# Side-chain mutations in a minibinder against an Undibacterium GIY-YIG nuclease family protein

The surface covered by the binder consisted of an exposed strand, an arginine-rich loop and parts of nearby helices on a GIY-YIG nuclease family protein from Undibacterium. The starting design, an 84-residue minibinder, met it mainly with its own strands.

Target sequence: MMSSTAQQHGRYSEPKRLHGVPGNVYILRNSGLKEGLLQIGLSRRSGWAKALELNRDKANIIPGSFECVFEIRAQDGGGALEAIMLALQNKRCGRREQDFFEIELHRAEAIITQCVREADLKFQNRYRHESALREYLEKEQAQNAPEETIEPIVQEGIFKKAFSWMSKAIN

Starting binder sequence: MDLKRVIESEGGVRAEERYRSSHSVTVRIPDYGANVSLYKSTEGDLAYLVLDGDDDSFKEIQVPAPEWEEAAREMIREAVALRR

On the target, the strand ran from Cys68 to Arg73, the loop carried Arg44, Arg45 and Ser46, and the helices presented Trp48 and the stretch from Thr113 to Asp120. All structures and outcomes described here were computational predictions, untested by experiment. Each candidate was made from, and compared with, the best design so far, termed the incumbent. Mutated positions always belong to the binder.

## Thr42Arg

When Thr42Arg was put into the binder, predicted affinity for the target fell. The loop threonine had hydrogen-bonded to target Asp120. Arginine might have paired with that aspartate, but the candidate could not be placed reliably, perhaps because a long cation fitted poorly beside target Arg117.

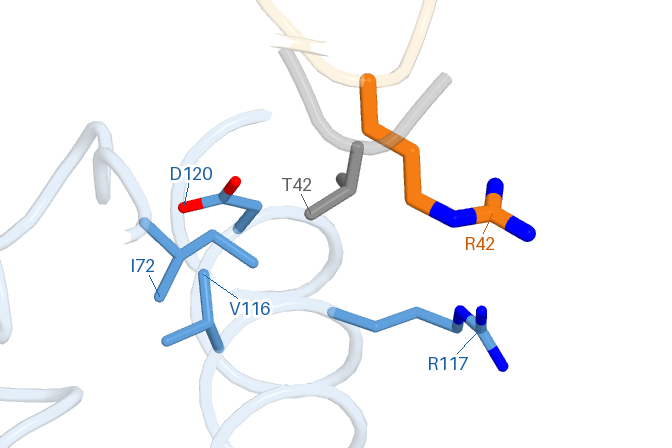
Thr42Arg near target Val116, Arg117 and Asp120, with the old side chain in gray, the new one in orange and target residues in blue. Only one of the repeated predictions is pictured each time, with dashes for its possible hydrogen bonds; the text follows the consensus of the predictions, so the two can differ.

## Asn35Arg + Tyr48Arg + Val50Ser + Phe58Asn

With these mutations made, predicted binding went down sharply, and no dependable complex emerged. Binder Tyr48 had lain against target Arg73, and Phe58 against target Arg44 and Arg45; Asn35 and Val50 had made only marginal contact. Aromatic faces suit arginine, so removing them while adding positive charge was a plausible cause, although no mutation was isolated.

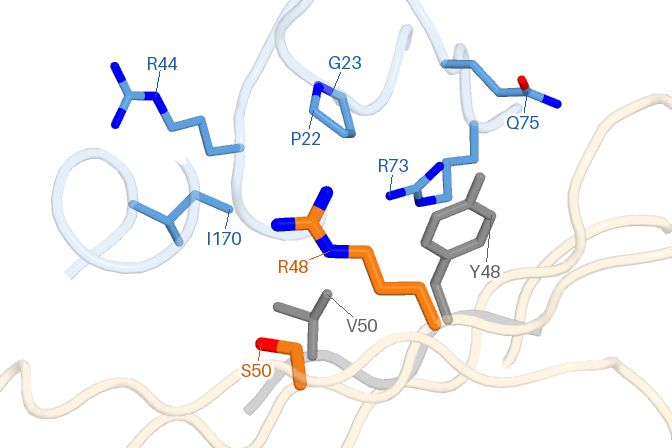
Tyr48Arg and Val50Ser near target Arg44, Arg73 and Gln75.

## Asp52Met

Predicted binding under Asp52Met was severely impaired. This strand aspartate had formed a salt bridge with target Arg45, hydrogen-bonded to target Ser46 and touched target Ala49. Methionine left the binding mode uncertain. As the only change, it suggested that a hydrophobic side chain could not replace a carboxylate against this basic loop.

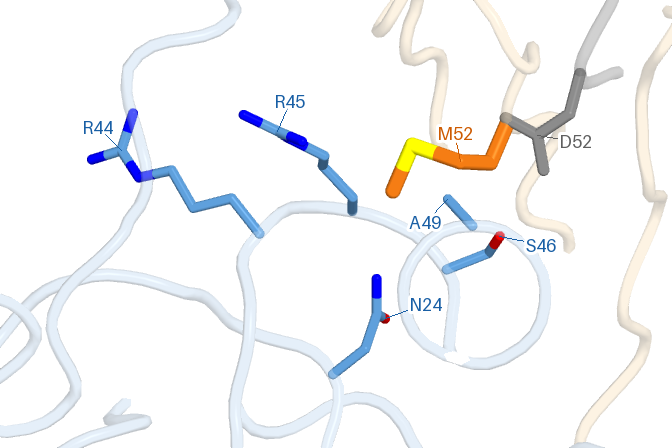
Asp52Met near target Arg45, Ser46 and Ala49.

## Gly53Leu + Ile61Val

When this pair was introduced, predicted affinity held. Leucine kept the glycine's backbone hydrogen bond to target Arg45, and position 61 made no lasting contact with either side chain. The binder shifted, losing hydrogen bonds from its Ser24 to the target Glu71 backbone and from its Ser57 backbone to target Arg45, at little apparent cost. The starting design remained the incumbent.

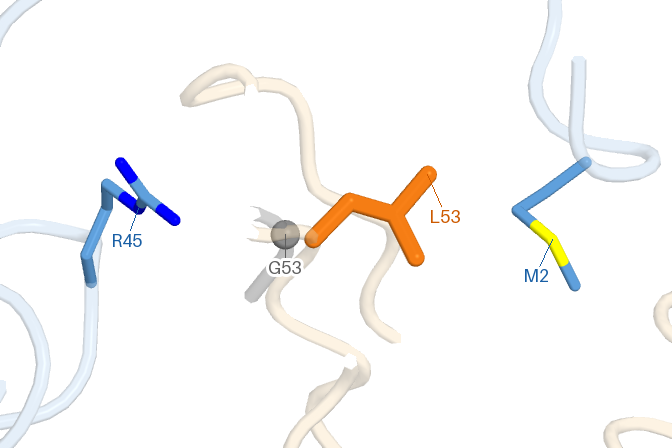
Gly53Leu near target Met2 and Arg45.

## Arg18Ile + Tyr19Met + Arg28Trp + Asp52Trp

These mutations drove predicted binding far down and left no trustworthy placement. Arg18 and Tyr19, on the binder's first strand, had rested on target Trp48, with Tyr19 also engaging the target strand; Arg28 had been peripheral. Removing the Asp52 carboxylate might alone have sufficed, given the methionine result, so little could be learned about the others.

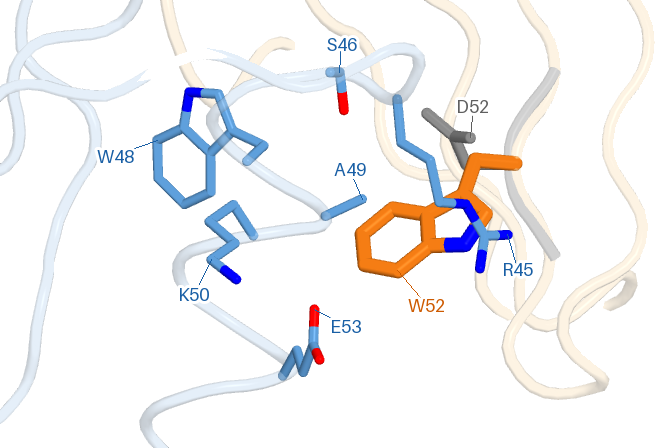
Asp52Trp laid onto the incumbent's pose, near target Arg45, Ser46 and Ala49.

## Arg18Tyr + Ser24Tyr + Phe58Lys + Glu74Asn

Modelled binding under this combination was greatly impaired, and the complex was poorly defined. Arg18 had contacted target Trp48, Ser24 had bonded to the target Glu71 backbone, and Glu74 had lacked a steady partner. Tyrosine may have crowded the serine's site, while lysine at 58 replaced an aromatic ring with a cation facing target Arg44 and Arg45.

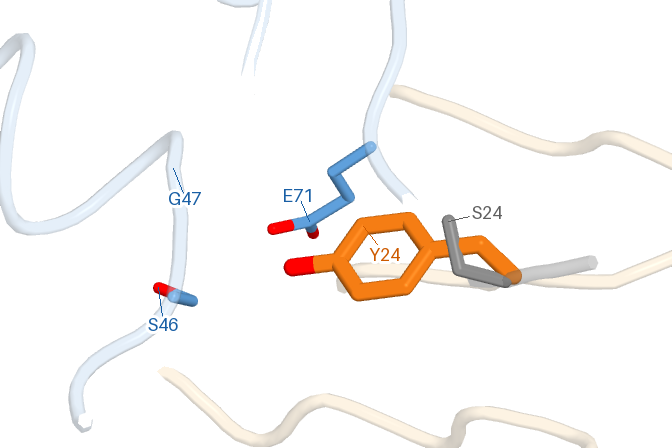
Ser24Tyr laid onto the incumbent's pose, near target Ser46, Gly47 and Glu71.

## Arg18Ile + Ser24Thr + Tyr39His + Asp52Gly

When these mutations were put in, predicted affinity fell steeply, with no credible pose. Tyr39, on the binder's third strand, had hydrogen-bonded to target Asn24 and Glu71 and leaned on target Arg73, a reach that histidine might not match. The Asp52 salt bridge was also removed and the contacting residues at 18 and 24 altered, so the cause could not be assigned.

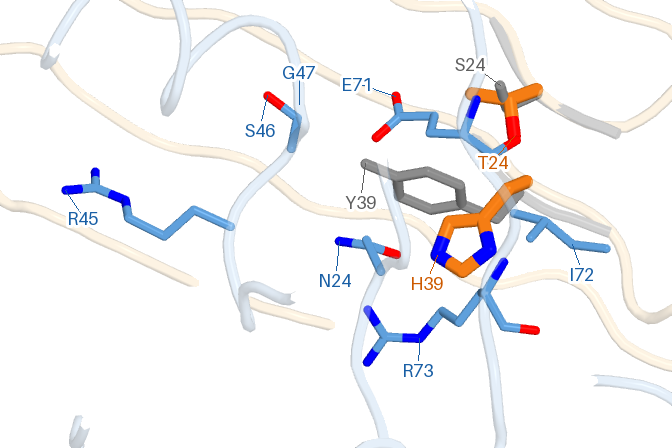
Tyr39His and Ser24Thr laid onto the incumbent's pose, near target Asn24, Glu71 and Arg73.

## Tyr19Arg + Tyr48Arg

With both tyrosines changed to arginine, computed binding went down markedly and the binder found no settled position. Tyr19 had covered target Trp48, Val69 and Phe70 and bonded to that strand's backbone. Binder Tyr48 had met target Arg73, where a second arginine would probably be repelled.

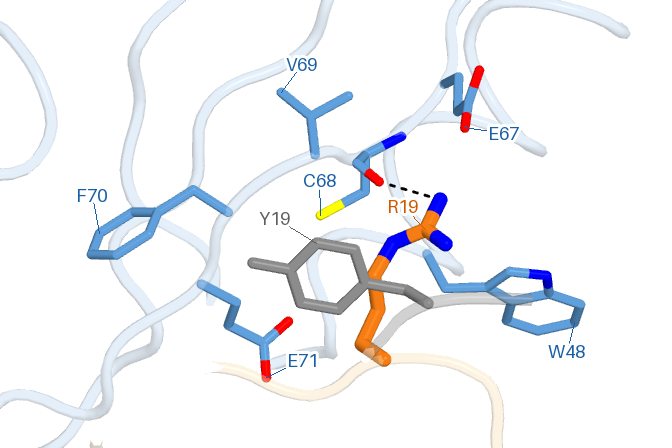
Tyr19Arg near target Trp48, Val69, Phe70 and Glu71.

## Ser37Asp + Ile61Val

Predicted binding under this pair was badly impaired, and no reliable pose remained. Ser37 had only grazed target Ser46 and Glu71, and Ile61 had no steady contact. Because Ile61Val had been tolerated alongside Gly53Leu, suspicion fell on the aspartate, which may have been repelled by target Glu71.

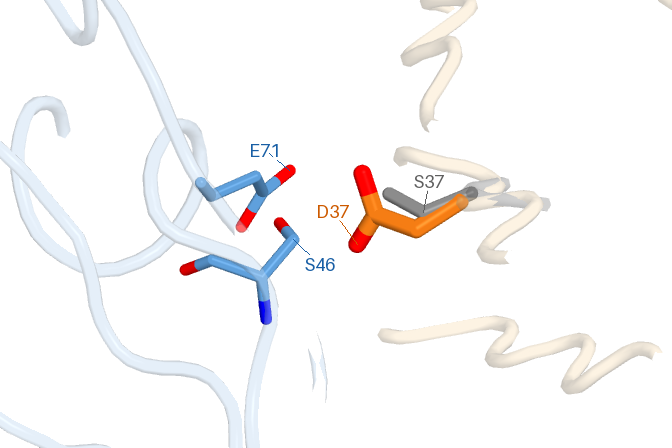
Ser37Asp laid onto the incumbent's pose, near target Ser46 and Glu71.

## Gly53Ile + Asp56Phe + Phe58Met + Gln62Asp

When this set was introduced, predicted affinity fell and the placement became uncertain. Gly53, Asp56 and Phe58 had all engaged target Arg45, by backbone hydrogen bond, salt bridge and packing respectively, whereas Gln62 had no consistent partner. Aliphatic side chains at 53 and 58 and a lost acid at 56 probably suited the charged loop less well.

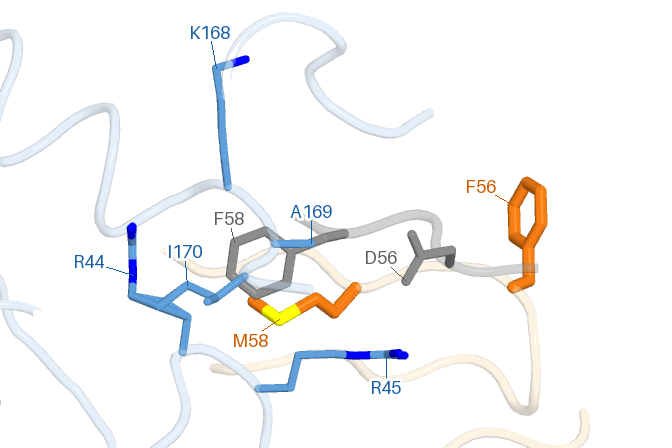
Phe58Met and Asp56Phe near target Arg44 and Arg45.

## Tyr48Trp

With Tyr48Trp made in the binder, predicted binding went up substantially. On the fourth strand, tyrosine had packed against target Arg73 only; tryptophan kept that contact and reached target Pro22 and Gln75. The broader indole probably covered more surface and offered the arginine a better face for a cation–π interaction. This candidate became the incumbent.

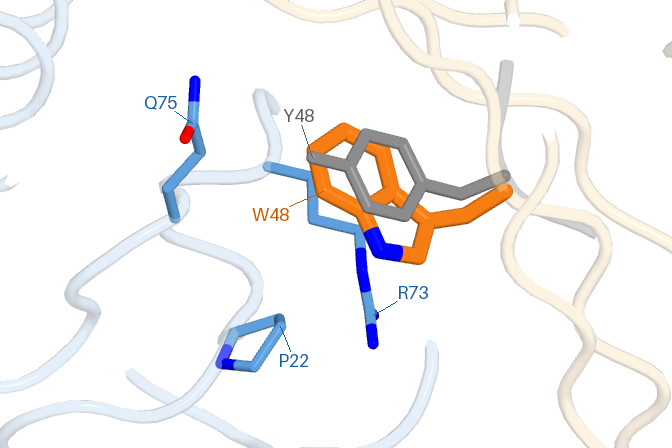
Tyr48Trp near target Pro22, Arg73 and Gln75.

## Glu60Arg + Gln62Arg

Predicted binding under this pair was heavily impaired, with no convincing complex. Glu60 had formed salt bridges with target Arg44 and Arg73, while Gln62 had just brushed target Pro22. Charge reversal at 60 presumably turned attraction into repulsion, though the second arginine may have contributed.

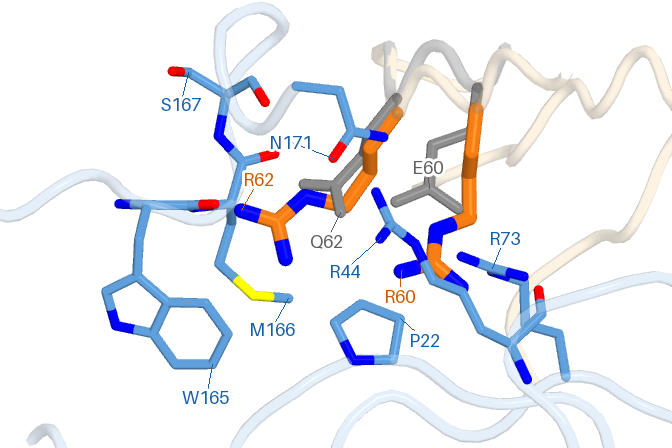
Glu60Arg and Gln62Arg laid onto the incumbent's pose, near target Pro22, Arg44 and Arg73.

## Ser22Pro + Val50Gln

When these mutations were put into the binder, predicted affinity rose. Loop position 22 made no steady contact before or after. Val50 had scarcely reached target Arg73, whereas glutamine hydrogen-bonded to target Asn24 and the Arg44 backbone. Binder Asn35 gained packing on target Trp48 as Tyr19 lost it, and Glu60 lost its bridge to target Arg44. The amide's new bonds offered the likelier explanation, but proline could have helped by stiffening the loop. Both mutations were carried forward.

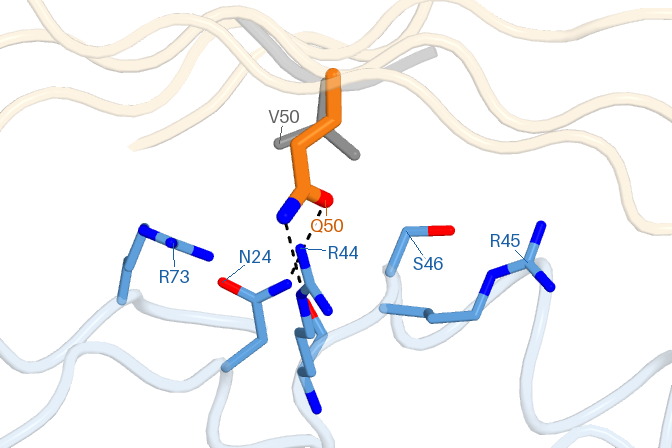
Val50Gln near target Asn24, Arg44 and Arg73.

## His23Gln + Asp52Phe + Gly53Arg + Gln62Asp

With these changes, modelled binding went down sharply. Gln23 lost the histidine's packing on target Ile72. Phe52 still touched target Ala49 but gave up the polar bonds to target Arg45 and Ser46. Arg53 found no steady partner, and Asp62 merely skimmed the target's C-terminal region. Binder Trp48 and Ser57 also lost contacts. The result was consistent with a need for aspartate at 52, without isolating it.

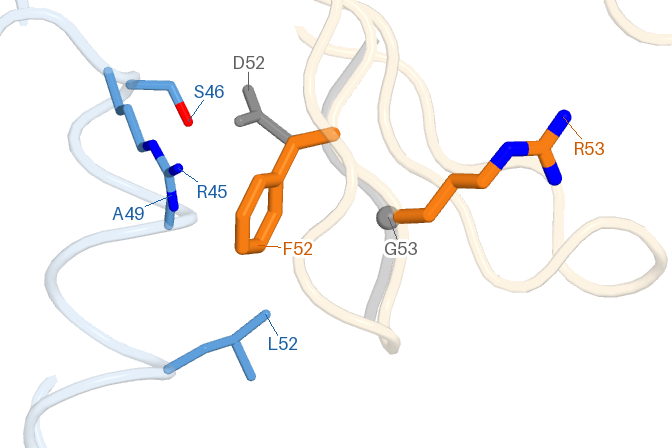
Asp52Phe and Gly53Arg near target Arg45, Ser46 and Ala49.

## Thr42Pro

Predicted binding under Thr42Pro was strongly impaired. In the incumbent, threonine had packed against target Arg117 and bonded to Asp120; proline hardly touched either. Binder Trp48 lost target Pro22, and new contacts from Tyr19 and Ser24 to target Glu71 did not compensate. In this pose, proline apparently supplied nothing to replace the hydroxyl.

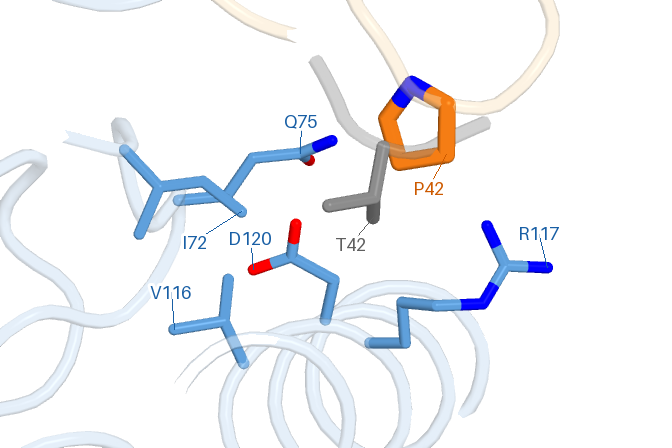
Thr42Pro near target Val116, Arg117 and Asp120.

## Arg18Lys + Tyr19Phe + His23Tyr + Thr42Pro

When these mutations were introduced together, predicted affinity rose, and the binder shifted. Lys18 packed on target Trp48, which Arg18 had ceased to contact. Phe19 gave up the tyrosine's hydrogen bond but spread over target Trp48 and Cys68 to Glu71. Tyr23 extended the histidine's contact with target Ile72 to Phe70 and Thr113. Pro42 now packed against target Ile72, Val116 and Arg117, with a backbone hydrogen bond to the last.

Binder Ser21 and Ser24 gained bonds to target Glu71, while binder Trp48 lost target Pro22, and Asp52 lost target Ser46 and Ala49. Proline had been harmful alone, so its fit here probably depended on the new pose. The whole set passed into the incumbent, with no single mutation established as the cause.

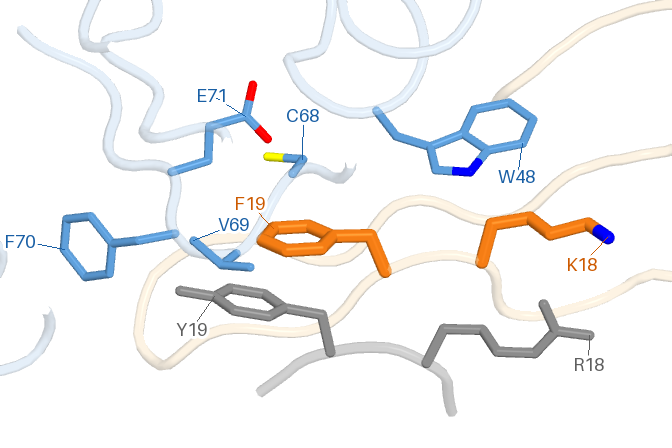
Tyr19Phe and Arg18Lys near target Trp48, Val69 and Phe70.

## Phe19Ser + Ser24Ala

With this pair made, predicted binding stayed about level. Ser19 retained only glancing contact with target Trp48 and Cys68, and Ala24 packed on target Glu71 without the serine's hydrogen bond. Binder Asp52 and Ser57 regained hydrogen bonds to the target loop, while binder Trp48 lost target Gln75 and Phe58 lost target Arg45. The contacts did not clearly explain why so much packing was dispensable. The incumbent was retained.

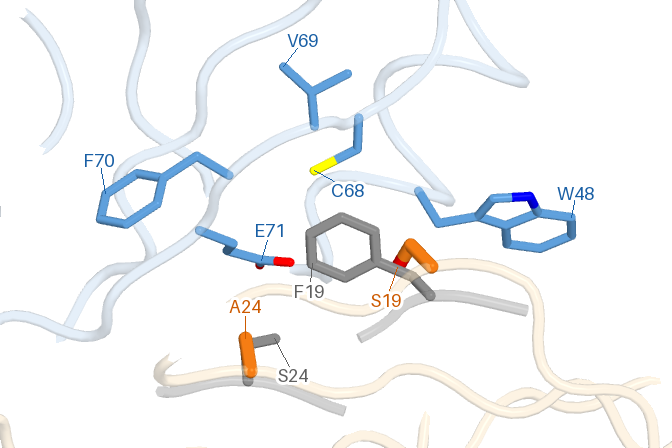
Phe19Ser and Ser24Ala near target Trp48, Cys68 and Glu71.

## The final design

The best design combined Tyr48Trp, Ser22Pro + Val50Gln and Arg18Lys + Tyr19Phe + His23Tyr + Thr42Pro. It was predicted to bind far better than the starting design, and its interface was modelled with confidence.

Final binder sequence: MDLKRVIESEGGVRAEEKFRSPYSVTVRIPDYGANVSLYKSPEGDLAWLQLDGDDDSFKEIQVPAPEWEEAAREMIREAVALRR

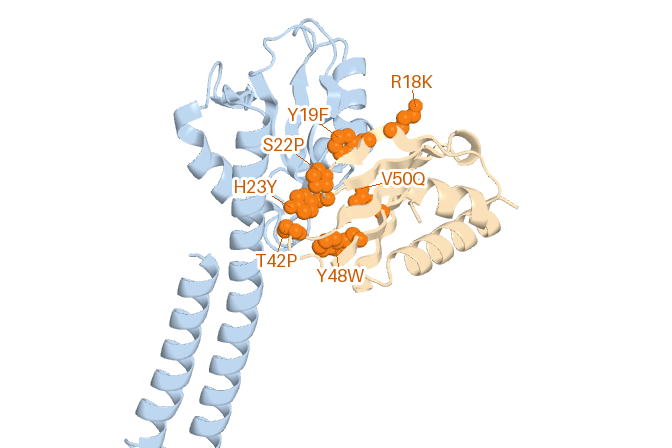
The final complex, with the target in pale blue, the binder in pale orange and side chains that differ from the start as orange spheres.

## What the target wanted from a binder

The predictions favored aromatic, acidic and amide side chains opposite target Arg44, Arg45 and Arg73. The clearest evidence was for tryptophan at binder position 48 and aspartate at 52, each supported by a single mutation. Phe58, Glu60 and Gln50 completed this region, and Tyr39 linked target Asn24, Glu71 and Arg73, although these were tested only in combinations.

Along the target strand and neighbouring helices, the predictions favored Lys18, Phe19, Tyr23 and Pro42 as a group. Proline at 42 was unfavorable without its companions, whereas the ring at 19 and the hydroxyl at 24 could be removed together at little cost.

The changes to avoid were replacing Asp52 with a hydrophobic residue and placing arginine at 42. Less directly, the predictions argued against positive charge at 48, 58 or 60, facing the target's arginines, and against an acid at 37 beside target Glu71.